The starting design is a nanobody that sits against the protein Archease, from Thermodesulfobacteriota, using its three binding loops (CDR1 to CDR3) and part of its framework. Its structures, and every effect on binding described here, are computer predictions rather than measurements.

Target sequence: MGTWKAIEHTADLALEAVGETPEDALEDLCRGLLAQITDPERVSPREERKVEVEGFDEAEALVGFLNELLYLVNAEHWLPGRVEVREARGVRIAGTARGEPLDPGRHPFDLEVKAATYHDLLWGPDPEGGGWRVRVVFDV

Starting nanobody: QVQLVESGGGLVQAGGSLRLSCAASGSISKIYAMGWYRQAPGKQRELVAAIFSKGSIDYADSVKGRFTLSRDNAKNTVYLQMNSLKPEDTAVYYCNVDAKRIYWGQGTQVTVSS

Computed backbone of the complex, before any changes:
């Protein structure tokens, strides 16, 4: 009779950003995320994709927005180099990703980020100041 | 906060030249990219040229060989030299700066008459 053992394997990426507004904080978080996936300076901002989500609550909207960005990378093989967040209010987030189709010869693919998660999620006014704070743990 | 000052647009005859400039000022910690987009009436805004912090430059195919983007790092200023202008280059040109946040200029009109 064989035996097995569950081995704890943690593959997480935690990112945190602050900004004067929710839009600013999320935009900076996206900058950090894209820098983990690739070298944004090698991604031409020639194409754009609108990313607009509405969640049941604010957390679902945030996670949904980030997972839509990851869907572009992982499922559509389209690499954003920059994300402009136009609205991040309540349960609605709307932004524009600018980039191009993934080209393995030009784009480093440094880290596969599978999904944004709800683990230790922080999305709200920064308790230290008048700004806004976001923290998201990603499954990698 | 970053402020953008655009200049250099105007009316020019086909075959002529214009030079656009965009200076970024204010609380500038790091600039990842600077460049220009343009939007003609009824069309989507499109990339014209962008220069990245490491010096690489990306041009739209429609302007390669005619437009030259250059940067003065000491002044956080980019210049777009536009030669051999065509009526199809007529558009509002927007400076774009990718720093801690993404900033857009107010736009400057370029009109190329035939």
């Amino acid at each position: 009779m064989g035996t097995w053992k569950a081995i704890e394997h943690t593959a997480d990426l935690a990112l945190e950003a602050v900004g004067e507004t929710p839009e600013d904080a999320l935009e900076d978080l996206c900058r950090g995320l894209l820098a983990q996936i690739t070298d944004p300076e090698r991604v031409s901002p020639r194409e754009e994709r609108k990313v607009e989500v509405e969640g049941f609550d604010e957390a679902e909207a945030l996670v949904g927005f980030l997972n839509e960005l990851l869907y572009l990378v992982n499922a559509e093989h389209w690499l954003p180099g920059r994300v402009e967040v136009r609205e991040a209010r309540g349960v609605r987030i709307a932004g524009t990703a600018r980039g191009e189709p993934l080209d393995p010869g030009r784009h480093p693919f440094d880290l596969e980020v599978k999904a944004a998660t709800y683990h230790d999620l922080l999305w709200g006014p920064d308790p230290e100041g008048g700004g806004w704070r976001v923290r998201v743990v990603f499954d990698v | 906060q970053v402020q953008l000052v655009e200049s250099g647009g105007g009316l020019v005859q086909a075959g002529g030249s214009l030079r656009l400039s965009c200076a970024a000022s204010g609380s500038i910690s790091k600039i990842y990219a600077m460049g220009w987009y343009r939007q003609a009436p009824g069309k989507q805004r499109e990339l014209v040229a962008a220069i990245f912090s490491k010096g690489s430059i990306d041009y739209a195919d429609s302007v390669k060989g005619r437009f030259t983007l250059s940067r003065d790092n000491a002044k956080n200023t980019v210049y777009l030299q536009m030669n051999s202008l065509k009526p199809e280059d007529t558009a509002v040109y927007y400076c774009n700066v990718d720093a801690k946040r993404i900033y857009w200029g107010q736009g400057t009109q370029v009109t190329v008459s035939s």

Residues are numbered sequentially along each chain, without an antibody numbering scheme. The binder's CDR2 lies along a target loop that includes E41, S44 and R46, while framework residues Y37 and L47 meet the target's P45. CDR3 reaches a helical patch of the target (D24, E27, R31) and a neighbouring strand (R82, E84). Each swap is made in the binder, on the best design so far.

The first step is I102F, in CDR3, where the isoleucine packs against the target's E84 and hydrogen-bonds to E27 through its backbone. The swap comes out behind in the prediction. No reliable pose emerges, so there are no new contacts to explain the loss, and I102 stays.

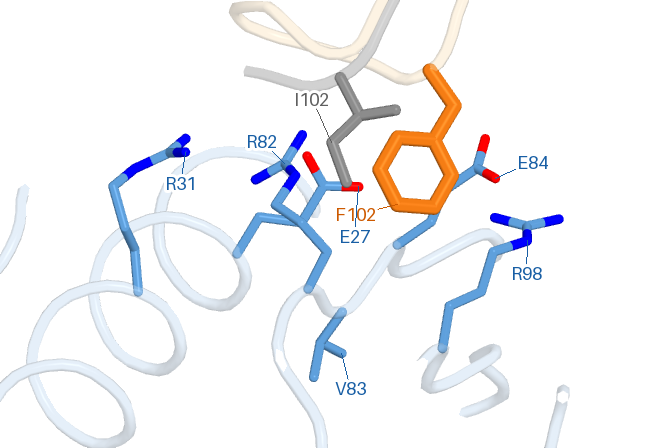
I102F near the target's E27, R82 and E84, with the old side chain gray, the new one orange and target residues blue. These views use one predicted model apiece and draw its polar contacts as dashes; the discussion ignores those that don't recur across predictions.

I102V changes the same isoleucine beside the target's E27 and E84, this time removing a carbon. It is predicted to impair binding, again without a dependable pose. In this setting neither a larger nor a smaller side chain helps, and the starting design remains the best.

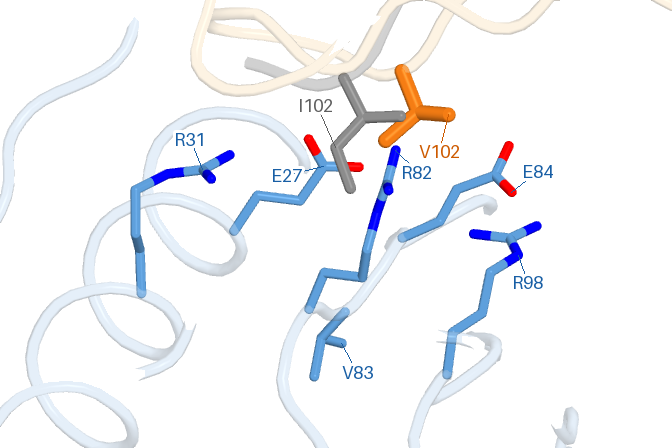
I102V beside the target's E27, R82 and E84.

K54R moves to CDR2, where the lysine rests on the target's E41 and bonds to it through the backbone. The modelled interaction gets stronger. Arginine keeps those contacts and adds salt bridges to the target's D39 and E41, probably because its broad, positively charged tip can engage neighbouring carboxylates more readily than lysine's single amino group. R54 is carried forward.

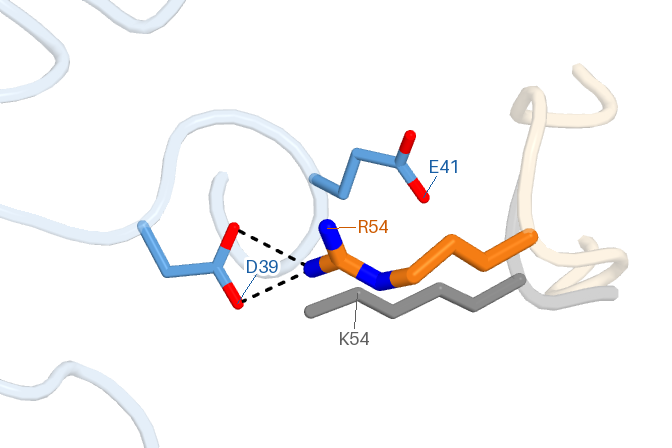
K54R with the target's D39 and E41.

The next step combines A33E, S53P and R54Y. In CDR1, A33 only grazes the target's R82; in CDR2, S53 hydrogen-bonds to the target's E41, and R54 pairs with D39 and E41. The combination comes out far behind in the prediction and is dropped. With no trustworthy pose, blame cannot be assigned, though losing both a hydroxyl and a positive charge beside an acidic loop is a plausible cost.

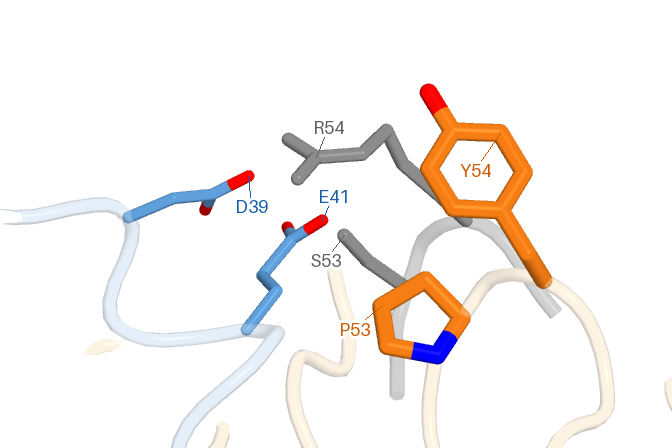
S53P and R54Y near the target's D39 and E41.

F52L replaces a CDR2 phenylalanine that lies against the target's E41. This swap is predicted to improve binding and is kept. The pose shifts, leucine touches the target's P45 as well as E41, and the binder's G55 gains a backbone hydrogen bond to E41, although some packing elsewhere is lost. The smaller side chain may let CDR2 settle more closely along the target loop.

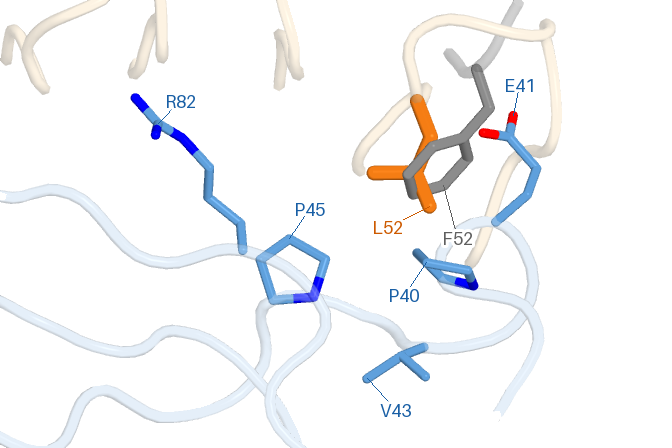
F52L among the target's P40, E41, V43, P45 and R82.

G55Y alters the glycine whose backbone now bonds to the target's E41. The modelled interaction gets much weaker. Tyrosine finds no lasting contact, and the neighbouring binder residues R54 and S56 lose hydrogen bonds to E41, while S53 gains one. Glycine permits backbone angles that other residues resist, and this turn probably depends on that freedom, so G55 stays.

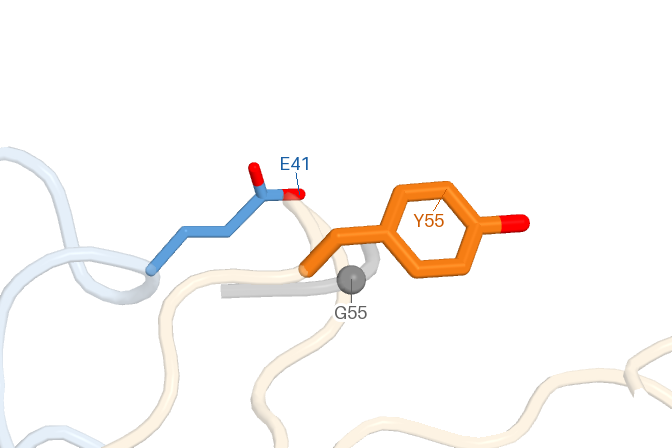
G55Y beside the target's E41.

R54H exchanges the arginine that forms a salt bridge with the target's D39 and both packs on and bonds to E41. It comes out behind in the prediction. In a shifted pose, histidine lies against the target's E41 and R42, but the bridge to D39 is gone. Being shorter and mostly uncharged, histidine seems a poor partner for this acidic spot, and arginine is retained.

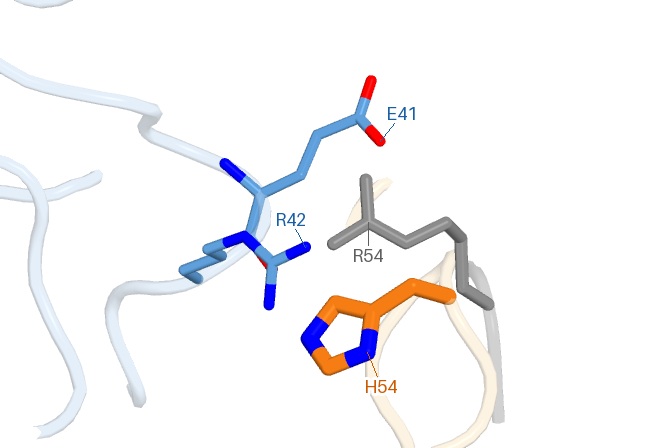
R54H with the target's E41 and R42, the old binder laid onto the new pose.

With A33L, the step turns to a CDR1 alanine that has no steady contact with the target. Binding is predicted to improve. The pose moves again, and leucine reaches the target's P45 and R82. It likely fills space that alanine left open, meeting the proline ring and the hydrocarbon stretch of the arginine. L33 joins the best design so far.

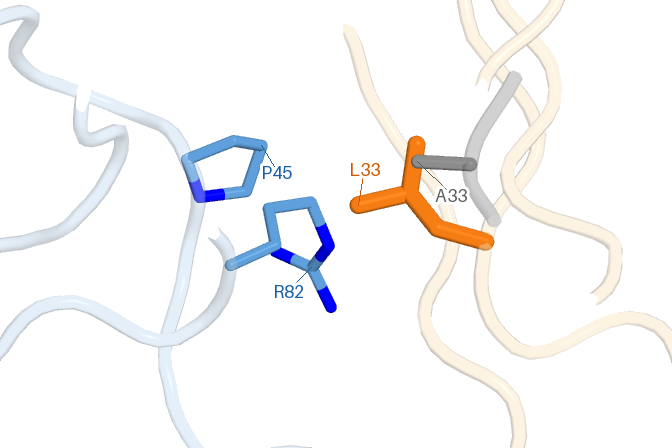
A33L with the target's P45 and R82.

I102F is now tried on this changed design, where the isoleucine packs against the target's R82 and E84. The modelled interaction gets weaker, and the swap is set aside. Phenylalanine keeps those contacts, extends to the target's T96 and R98, and adds a backbone bond to E84. Meanwhile the binder's K30 and Y32 lose hold of the target's E41, and A50 leaves P45. Local gains may be outweighed by losses across the interface.

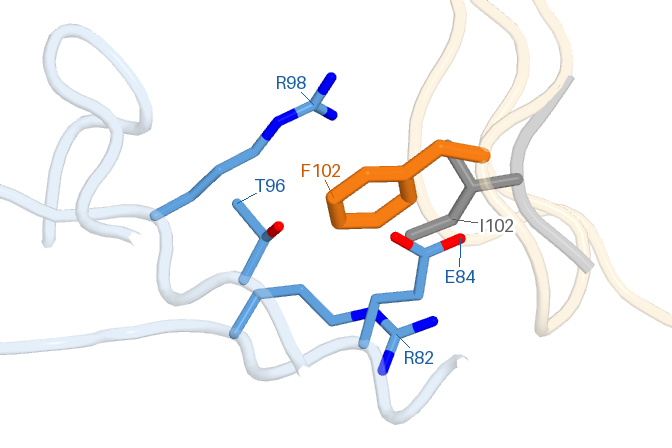
I102F with the target's R82, E84, T96 and R98, the old binder laid onto the new pose.

L52V, Y59T and D98E arrive together. By now L52 only brushes the target loop around E41 and the side chain of R82. The backbone of Y59 bonds to the target's R46, and D98 in CDR3 forms salt bridges with the target's R31 and R82. The trio comes out ahead in the prediction and is carried forward. V52 packs on the target's E41 and R42, T59 makes no steady contact, and E98 keeps only the bridge to R82. In the framework, Y37 gains a hydrogen bond to the target's R98, and R45 a salt bridge to the target's E48. Better overall seating could explain the gain, but no single swap can be credited.

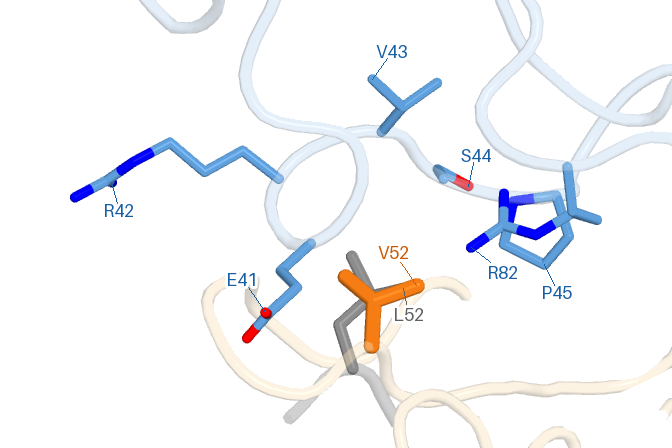
L52V beside the target loop from E41 to P45, with R82.

S53V replaces the CDR2 serine that hydrogen-bonds to the target's E41. The swap is predicted to impair binding. Valine still touches E41 but has no hydroxyl to offer its carboxylate, which probably accounts for the loss. The binder's V52 also slips off the target's R42, and S53 stays.

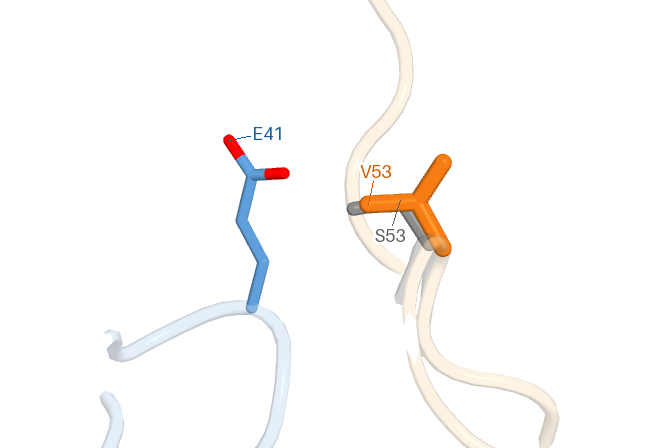
S53V next to the target's E41.

D58T concerns a CDR2 aspartate that hydrogen-bonds to the target's S44 and forms a salt bridge with R46, while lying near the like-charged E100 of the target. The modelled interaction is essentially unchanged. Threonine keeps the bond to S44 and packs on R46 without the bridge. Relief from repulsion may offset the lost attraction. With no clear gain, D58 remains.

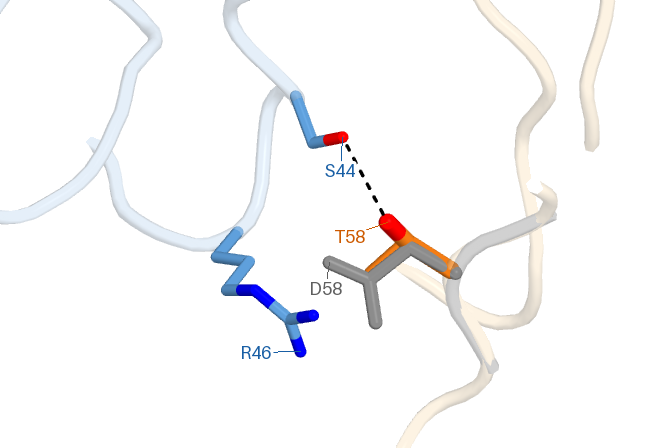
D58T with the target's S44 and R46.

R54E reverses the charge of the arginine that pairs with the target's D39 and E41 and also sits near the positive R42. It comes out behind in the prediction and is discarded. Glutamate hardly reaches E41, and the binder's G55 loses its backbone bond to that residue. The acidic pair apparently matters more here than R42 does, consistent with the histidine result.

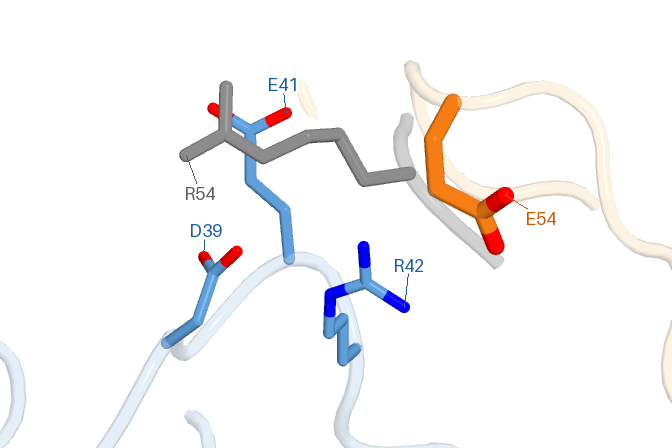
R54E near the target's D39, E41 and R42.

The following step makes Y32H, D58N and R101H. Y32 in CDR1 rests on the target's E41, D58 holds the target's S44 and R46, and R101 in CDR3 forms salt bridges with D24, E27 and D28 on the target's helical patch. Binding is predicted to suffer greatly, and none of the swaps is kept. H32 hydrogen-bonds to E41 and N58 still bonds to S44, but the bridge to R46 disappears, and H101 merely skims the target's R31. Since threonine was tolerated at position 58, the loss of R101 is the leading suspect, though it is not tested alone.

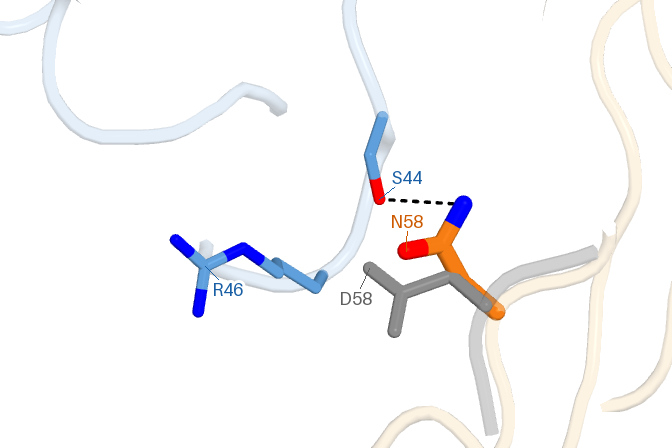
D58N with the target's S44 and R46.

Y32N, V52R and S53R all change residues in contact with the target's E41: Y32 and V52 pack on it, V52 also touches R42, and S53 hydrogen-bonds to it. The prediction comes out about level. N32 makes little contact, R52 bonds to the target backbone at E41 and R42, and R53 bonds to E41 through its own backbone. These gains may be cancelled elsewhere, as the binder's K30 loses its salt bridge to E41. The best design so far stands.

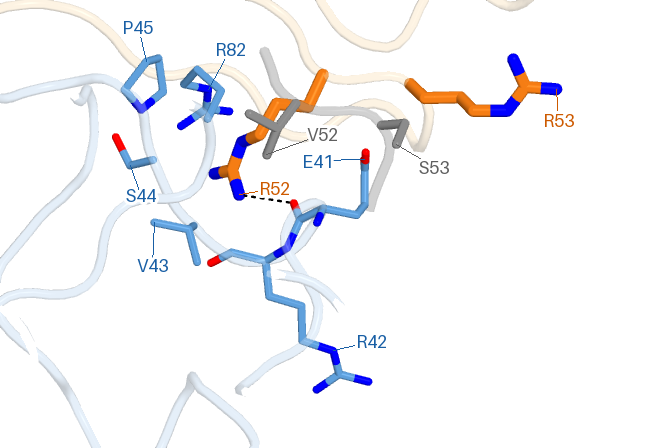
V52R and S53R along the target loop from E41 to P45, with R82.

Next come V52Y, R54E and R101E. V52 packs on the target's E41 and R42, R54 pairs with the target's D39 and E41, and R101 with its D24, E27 and D28. The modelled interaction becomes far weaker, with no credible pose, and the set is dropped. Placing negative charges against both acidic patches is a likely cause, although the tyrosine's part is unknown.

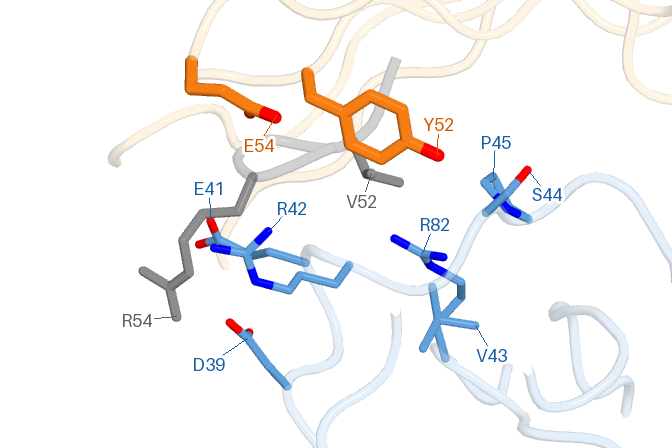
V52Y and R54E near the target's D39, E41, R42 and P45.

Another step brings together V52L, S56Y and I102F. V52 lies on the target's E41 and R42, S56 in CDR2 has no stable contact, and I102 packs on the target's R82 and E84. This combination is predicted to improve binding and is kept. L52 packs on E41, while Y56 lies against the target's S44 and hydrogen-bonds to its R106. F102 spreads over the target's E27, R82, V83 and E84. The new reach of Y56 may help, but its effect is not isolated. Phenylalanine at 102 fell behind both times it was tried alone, so it either benefits from this setting or is carried by the other swaps.

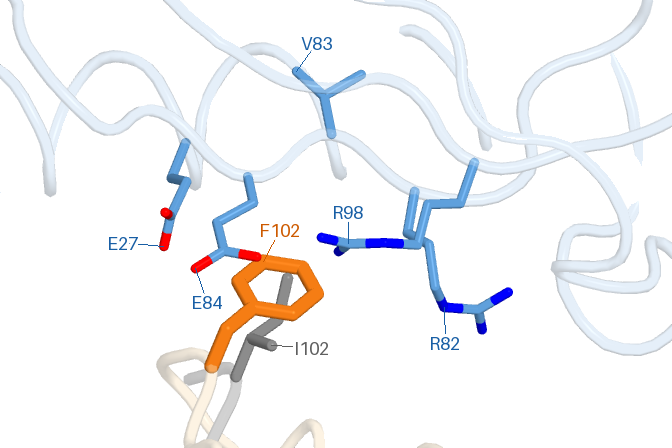
I102F among the target's E27, R82, V83, E84 and R98.

That design is the best overall. It comes out far ahead of the start in the prediction, with a confidently modelled interface, and carries A33L, F52L, K54R, S56Y, Y59T, D98E and I102F.

Final nanobody: QVQLVESGGGLVQAGGSLRLSCAASGSISKIYLMGWYRQAPGKQRELVAAILSRGYIDTADSVKGRFTLSRDNAKNTVYLQMNSLKPEDTAVYYCNVEAKRFYWGQGTQVTVSS

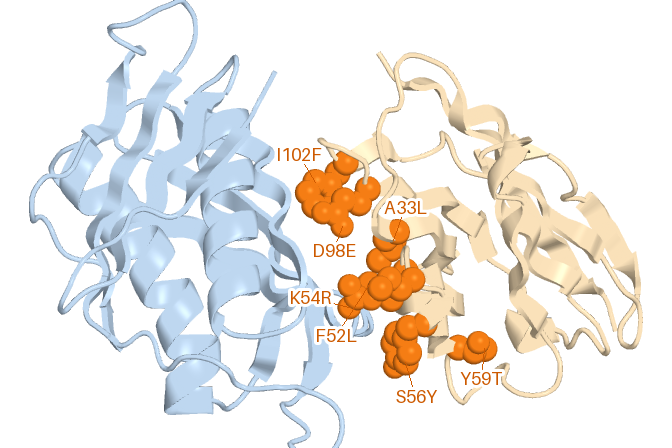
The final complex, with the target pale blue, the binder pale orange and side chains that differ from the start shown as orange spheres.

The predictions favor a binder that answers both of this target's acidic patches with positive charge. Arginine at binder position 54 suits the target loop at D39 and E41, supported by a hydrogen-bonding serine at 53 and glycine at 55. Arginine at 101 faces the target's D24, E27 and D28, though its importance is inferred only from combined swaps. The target's R31 and R82 pair with an acidic residue at binder position 98, while position 58 can bond to the target's S44 with either aspartate or threonine.

Between these polar anchors, the models favor moderate aliphatic side chains: leucine at 33 against the target's P45 and R82, and leucine or valine at 52 beside E41. Framework residues Y37, L47 and W104 extend the contact over the target's P45, R46, E84 and R98. Tyrosine at 56 and phenylalanine at 102 fit the best design, but are supported only as part of a combination. The predictions argue against histidine or glutamate at 54, valine at 53, a bulky residue at 55, and combinations that remove the positive charge at 101.